The target was the MJ1316 RNA cyclic group end recognition domain-containing protein from Pontiella.

Target sequence: METIQQLLNRIRWDENFGRGDFTVGIYDRVKDAVEFQPLENLKQENGNHFSFTVCMEGEIVTIPFHRIRAVRKNGETIWQR

Starting minibinder sequence: MSRLEREIAELEREIDRALDRASQREFFAIFIHWARIRAARRRGDEELFREVRREWRAFLRALAS

Predicted structure:
Amino acid sequence: METIQQLLNRIRWDENFGRGDFTVGIYDRVKDAVEFQPLENLKQENGNHFSFTVCMEGEIVTIPFHRIRAVRKNGETIWQR
Amino acid sequence: MSRLEREIAELEREIDRALDRASQREFFAIFIHWARIRAARRRGDEELFREVRREWRAFLRALAS
């Protein structure tokens, strides 16, 4: 299986592949469900290598990277764990 | 190429180089900046570009400290 880093590099390097709409599936422990956000909605600030922030339902939340469970391109799952 | 497009491309190339050198631990953190600068380029969004540039520079300062 392709690693997440290999996938992200493919998005960077292959312009045709990279033109898609990518969403990231984030595990929500309270709901016990994976919820998807556009890749560009994730933010990284202040050199924190272990988490990212995202606006969910009007609130900014900090989420560890290990909560990322899937990536979809145009609605199709192309990576999961 | 417009001035905005040139400036975005330059920042994208800078972040690309950082990704080429990134350790496994820092790769995803840096990639988030790339994804956002790519979105700014596709949308022609100067406000988003300036936000990403500011955040990228702050990220680099944090690494140097």
């Amino acid at each position: 299986m392709e690693t997440i880093q290999q996938l992200l590099n493919r998005i960077r390097w292959d312009e045709n592949f990279g033109r898609g709409d990518f969403t990231v599936g984030i595990y929500d422990r309270v709901k016990d469900a994976v919820e998807f956000q556009p890749l560009e909605n994730l933010k990284q600030e202040n050199g924190n290598h272990f988490s990212f922030t995202v606006c969910m339902e009007g609130e900014i939340v900090t989420i560890p990277f290990h909560r990322i469970r899937a990536v979809r391109k145009n609605g199709e799952t192309i990576w999961q764990r | 190429m417009s001035r905005l497009e040139r400036e975005i491309a330059e920042l994208e190339r800078e972040i690309d180089r950082a990704l080429d050198r990134a350790s496994q631990r820092e790769f995803f953190a840096i990639f988030i900046h790339w994804a956002r600068i790519r979105a700014a380029r596709r949308r022609g969004d100067e406000e988003l570009f300036r936000e990403v540039r500011r955040e990228w520079r702050a990220f680099l300062r944090a690494l140097a400290s």

All structures and binding effects described here were computed, and confirming them would take experiments.

## Variant 1: R25->E

The binder mutation R25->E left predicted binding essentially unchanged, so the starting design remained the incumbent. In helix 2, R25 had rested against target F50, whereas glutamate only grazed target H49. The arginine contact therefore appeared dispensable.

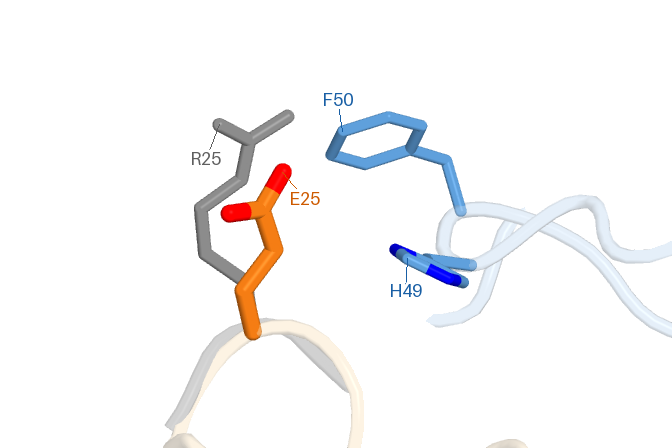
R25->E beside target H49 and F50, with the old side chain in gray, the new one in orange and target residues in blue. Here and below, any dashes link polar atoms that lie close in one sampled model; some don't hold up in repeat predictions, and the text doesn't count them.

## Variant 2: R25->N/F27->L

Predicted affinity decreased sharply with R25->N/F27->L. In helix 2, position 25 traded target F50 for F65, and position 27 moved from target Q5, L8 and N9 to I4, Q5 and L8. The binder shifted, and its D20 lost a salt bridge to target R12. This rearrangement may explain the decrease, but neither mutation was isolated.

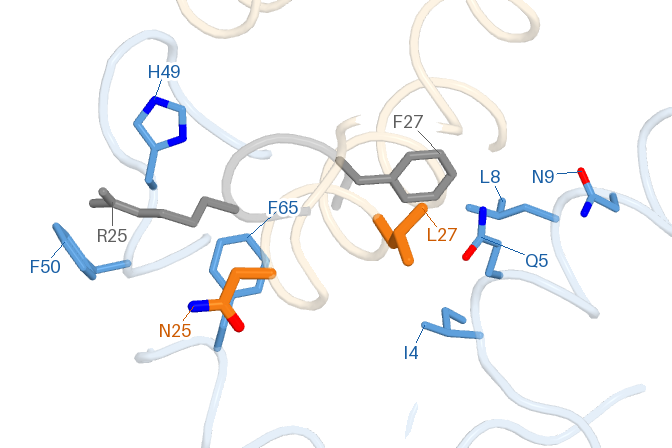
R25->N/F27->L among target I4, Q5, L8, N9, H49, F50 and F65.

## Variant 3: Q24->L/F27->V

Q24->L/F27->V was a far poorer predicted binder. It could not be placed reliably on the target, leaving its contacts unknown. Binder Q24 had only brushed target Q5, while F27 had covered part of a target helix. Valine may have been too small to replace that ring, although Q24->L could also have contributed.

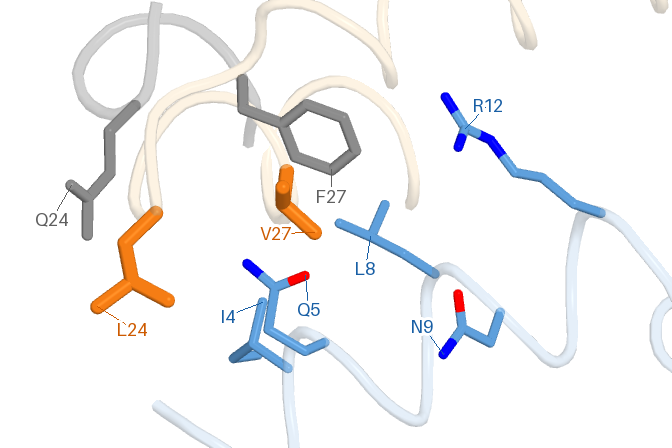
Q24->L/F27->V near target I4, Q5, L8, N9 and R12.

## Variant 4: L19->N/A35->I

The calculation disfavored L19->N/A35->I. In helix 1, N19 kept the leucine's contact with target R12 and added a hydrogen bond to it. In helix 2, I35 reached target E40 as well as L39. Despite these and other gains, the salt bridge from binder D20 to target R12 disappeared, as did the contact of binder F28 with target I68. This variant alone could not separate the two mutations.

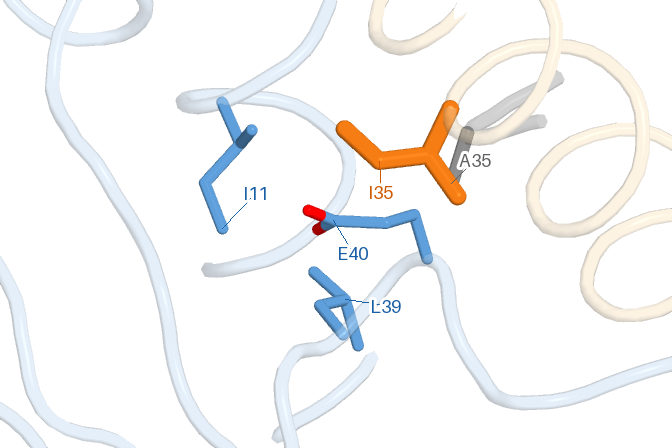
A35->I with target I11, L39 and E40.

## Variant 5: R50->E

R50->E made no appreciable difference to predicted affinity and was not kept. Neither side chain at this helix 3 position engaged the target consistently, which probably explains why charge reversal was tolerated. Binder R25 lost its contact with target F50, again at no evident cost.

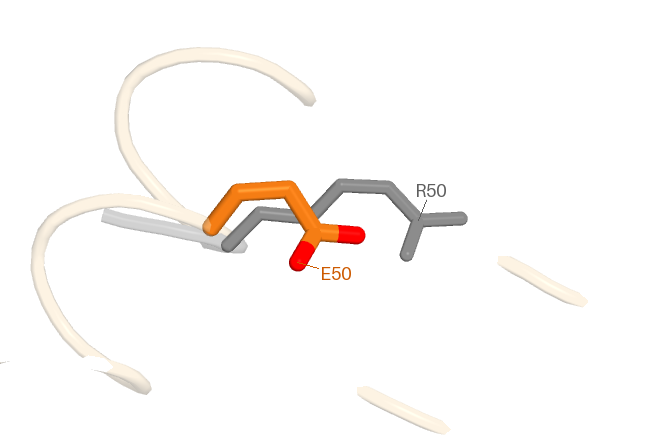
R50->E, with no target residue near enough to be drawn.

## Variant 6: Q24->H/R42->N

Predicted binding was reduced by Q24->H/R42->N. Within helix 2, H24 gained a contact with target I4, while N42 lost the arginine's contact with target R19 and found no stable replacement. The shorter reach of asparagine was a plausible cause, but an effect of the histidine could not be excluded.

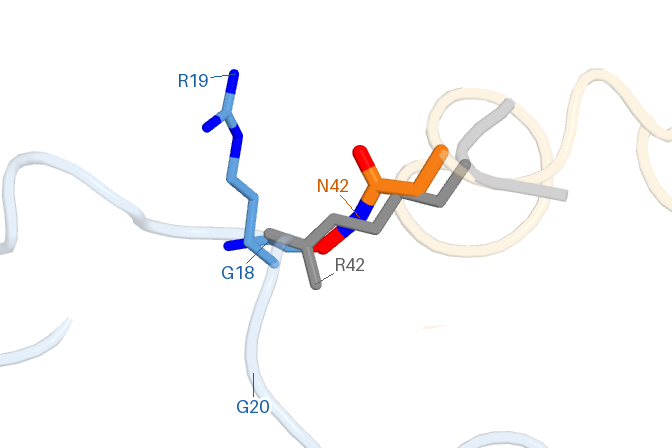
R42->N near target G18, R19 and G20.

## Variant 7: I32->K

I32->K was predicted to diminish binding severely. From the middle of helix 2, I32 had nestled among target L42, K43, Q44, F52 and F65, whereas the lysine variant had no dependable binding mode. Burying a positive charge against leucine and phenylalanine side chains, close to another lysine, was probably too costly.

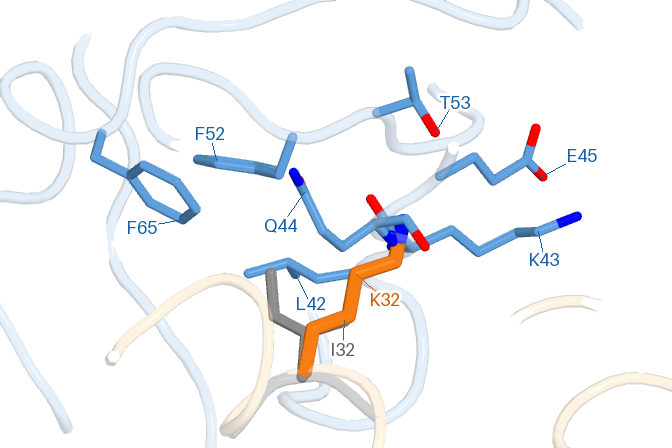
I32->K laid onto the earlier design's pose, with target L42, K43, Q44, E45, F52, T53 and F65.

## Variant 8: F31->H

The calculation strongly disfavored F31->H. The helix 2 phenylalanine had lain against target L8, R12 and L39, and with histidine no reliable complex emerged. Histidine is also aromatic but smaller and more polar, suggesting that this site needed a large hydrophobic surface.

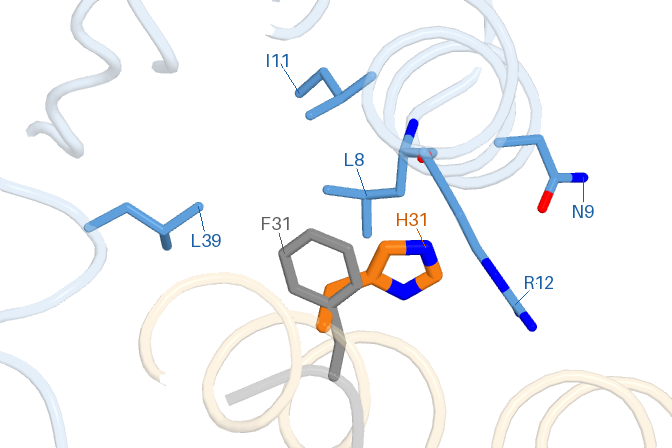
F31->H amid target L8, N9, I11, R12 and L39.

## Variant 9: A35->I

On its own, A35->I improved predicted binding, and this variant became the incumbent. Alanine had touched only target L39, whereas isoleucine spanned L39 and E40. Elsewhere, binder F28 gained target L39, binder F31 gained target I11, and binder R42 formed a salt bridge with target E40. The larger side chain probably filled spare room and seated helix 2 more snugly. By comparison, L19->N appeared to be the liability in variant 4.

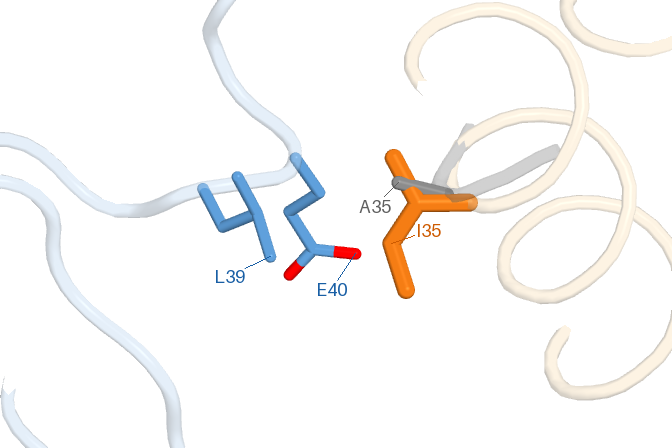
A35->I against target L39 and E40.

## Variant 10: F27->Y

F27->Y gave a poorer predicted binder than the new incumbent. Tyrosine retained the contacts with target Q5, L8 and N9 and added hydrogen bonds to N9 and R12, so the contacts did not explain the result. One possibility was that these bonds failed to repay the cost of removing water from the hydroxyl.

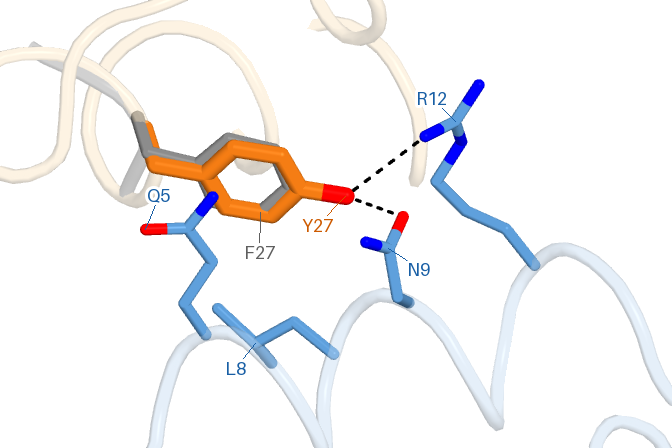
F27->Y alongside target Q5, L8, N9 and R12.

## Variant 11: R25->E/E55->L

Predicted affinity increased with R25->E/E55->L, and both mutations joined A35->I in the incumbent. Position 25 stayed peripheral, with glutamate skimming target H49 and F50. In helix 3, E55 had sat near the similarly charged target E45, whereas leucine packed against that residue. Because R25->E had been neutral in the starting design, relief of this repulsion was the likelier explanation, although E55->L was not tested alone.

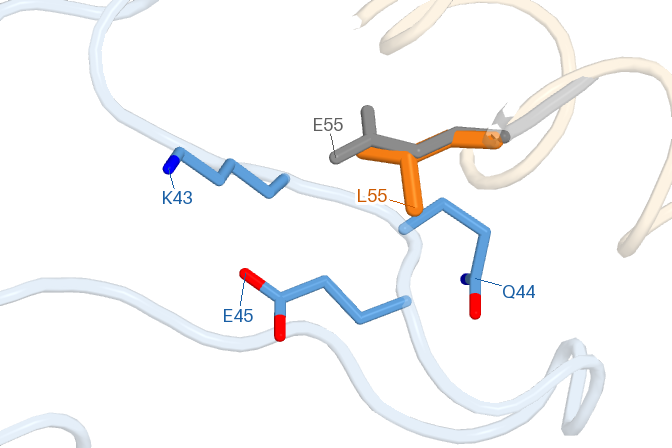
E55->L next to target K43, Q44 and E45.

## Variant 12: R36->F/F59->I

With R36->F/F59->I, predicted binding was greatly reduced. R36 in helix 2 had contacted target E40 and K43, despite sharing the lysine's charge, and F59 in helix 3 had covered target Q44, G47 and H49. The variant's position on the target was uncertain, and the loss of either side chain, or both, could have been responsible.

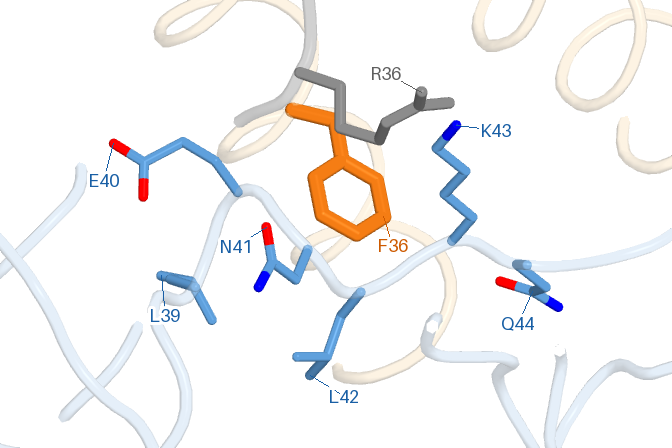
R36->F beside the target segment from L39 to Q44.

## Variant 13: F28->I/I35->A

F28->I/I35->A caused a large decrease in predicted affinity. In helix 2, F28 had bridged target I4, L8, L39, F65 and I68, but isoleucine reached only I4 and F65. Restoring alanine at position 35 gave up its contact with target E40. Binder R36 and A39 formed new interactions with that glutamate, apparently too little to offset the thinner hydrophobic packing.

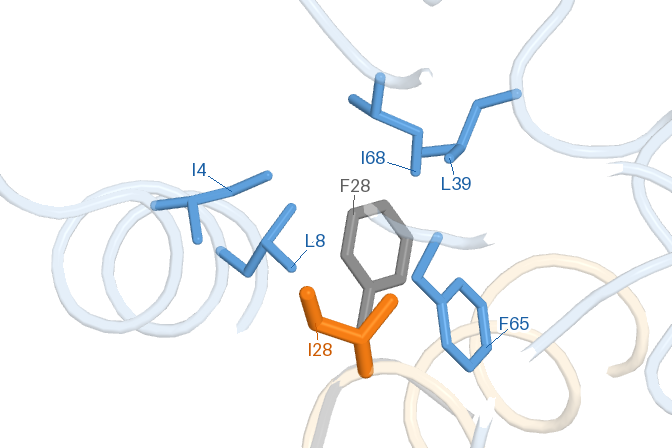
F28->I from the double mutant, with target I4, L8, L39, F65 and I68.

## Variant 14: F28->I

F28->I alone was predicted to diminish binding, though less than the double mutation. Isoleucine again missed target L8, L39 and I68, while binder F31 lost target L39 and binder L55 lost target E45. Hydrophobicity by itself seemed insufficient here, as the patch was better spanned by a broad ring.

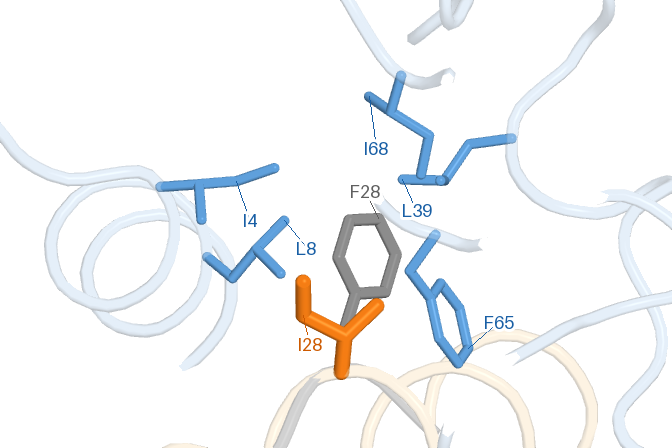
F28->I alone, with target I4, L8, L39, F65 and I68.

## Variant 15: D20->H

D20->H produced a much poorer predicted binder. The helix 1 aspartate had formed a salt bridge with target R12, whereas histidine, which is mostly uncharged at neutral pH, made no lasting contact. Binder F28 also lost target L39, and binder W34 lost target I11, suggesting that the charge pair helped hold the hydrophobic face in place.

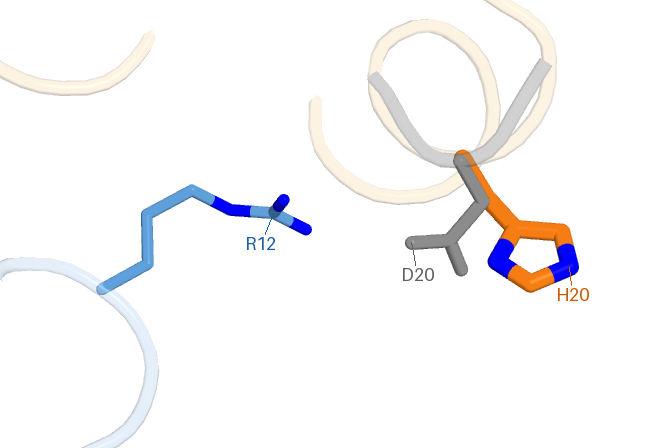
D20->H near target R12.

## Variant 16: I35->A

The reversion I35->A was disfavored by the calculation. Alanine kept target L39 but not E40, and although binder A39 picked up that glutamate, binder F28 parted from target L39. This mirrored variant 9 and supported a space-filling role for isoleucine.

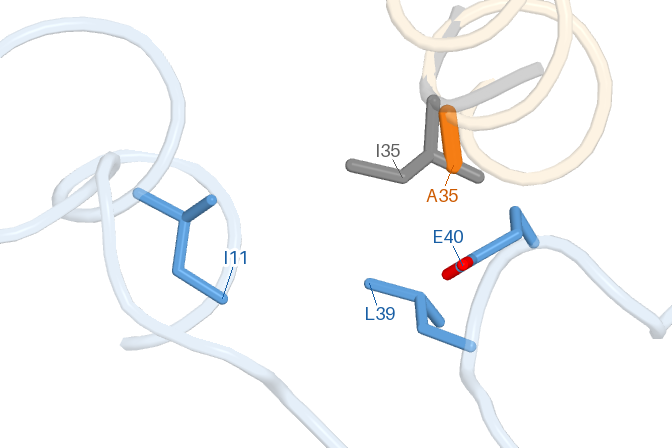
I35->A with target I11, L39 and E40.

## Final design and target preferences

The best design was variant 11, carrying R25->E/A35->I/E55->L. Its predicted binding was greatly improved over the starting design, and its interface was modelled with confidence.

Final sequence: MSRLEREIAELEREIDRALDRASQEEFFAIFIHWIRIRAARRRGDEELFREVRRLWRAFLRALAS

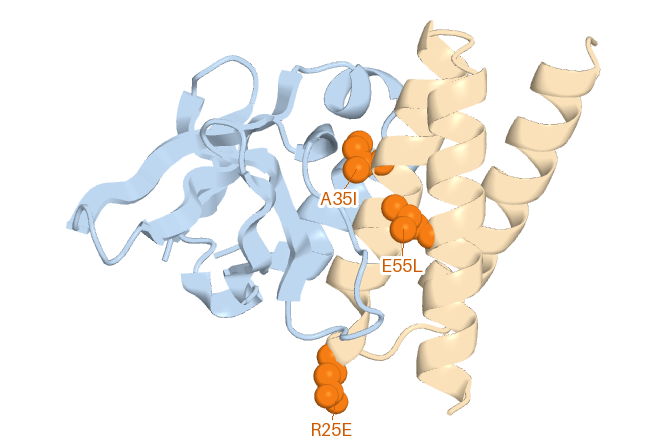
The whole final complex, with the target in pale blue, the binder in pale orange and the side chains changed from the start as orange spheres.

The predictions favored a continuous hydrophobic face on binder helix 2. It comprised phenylalanines at 27, 28 and 31 around target L8, isoleucine at 32 against target F52 and F65, and isoleucine at 35 over target L39 and E40. At the rim, they favored aspartate at 20 paired with target R12 and, less directly, leucine at 19 and an uncharged leucine at 55 beside target E45. Binder R36, R42 and F59 appeared worth retaining, although each was changed only in a double mutant. Positions 25 and 50 tolerated charge reversal.

The calculations argued against placing charged or polar groups in the hydrophobic face, shrinking its side chains or removing the acid at position 20. Added hydrogen bonds did not by themselves increase predicted affinity.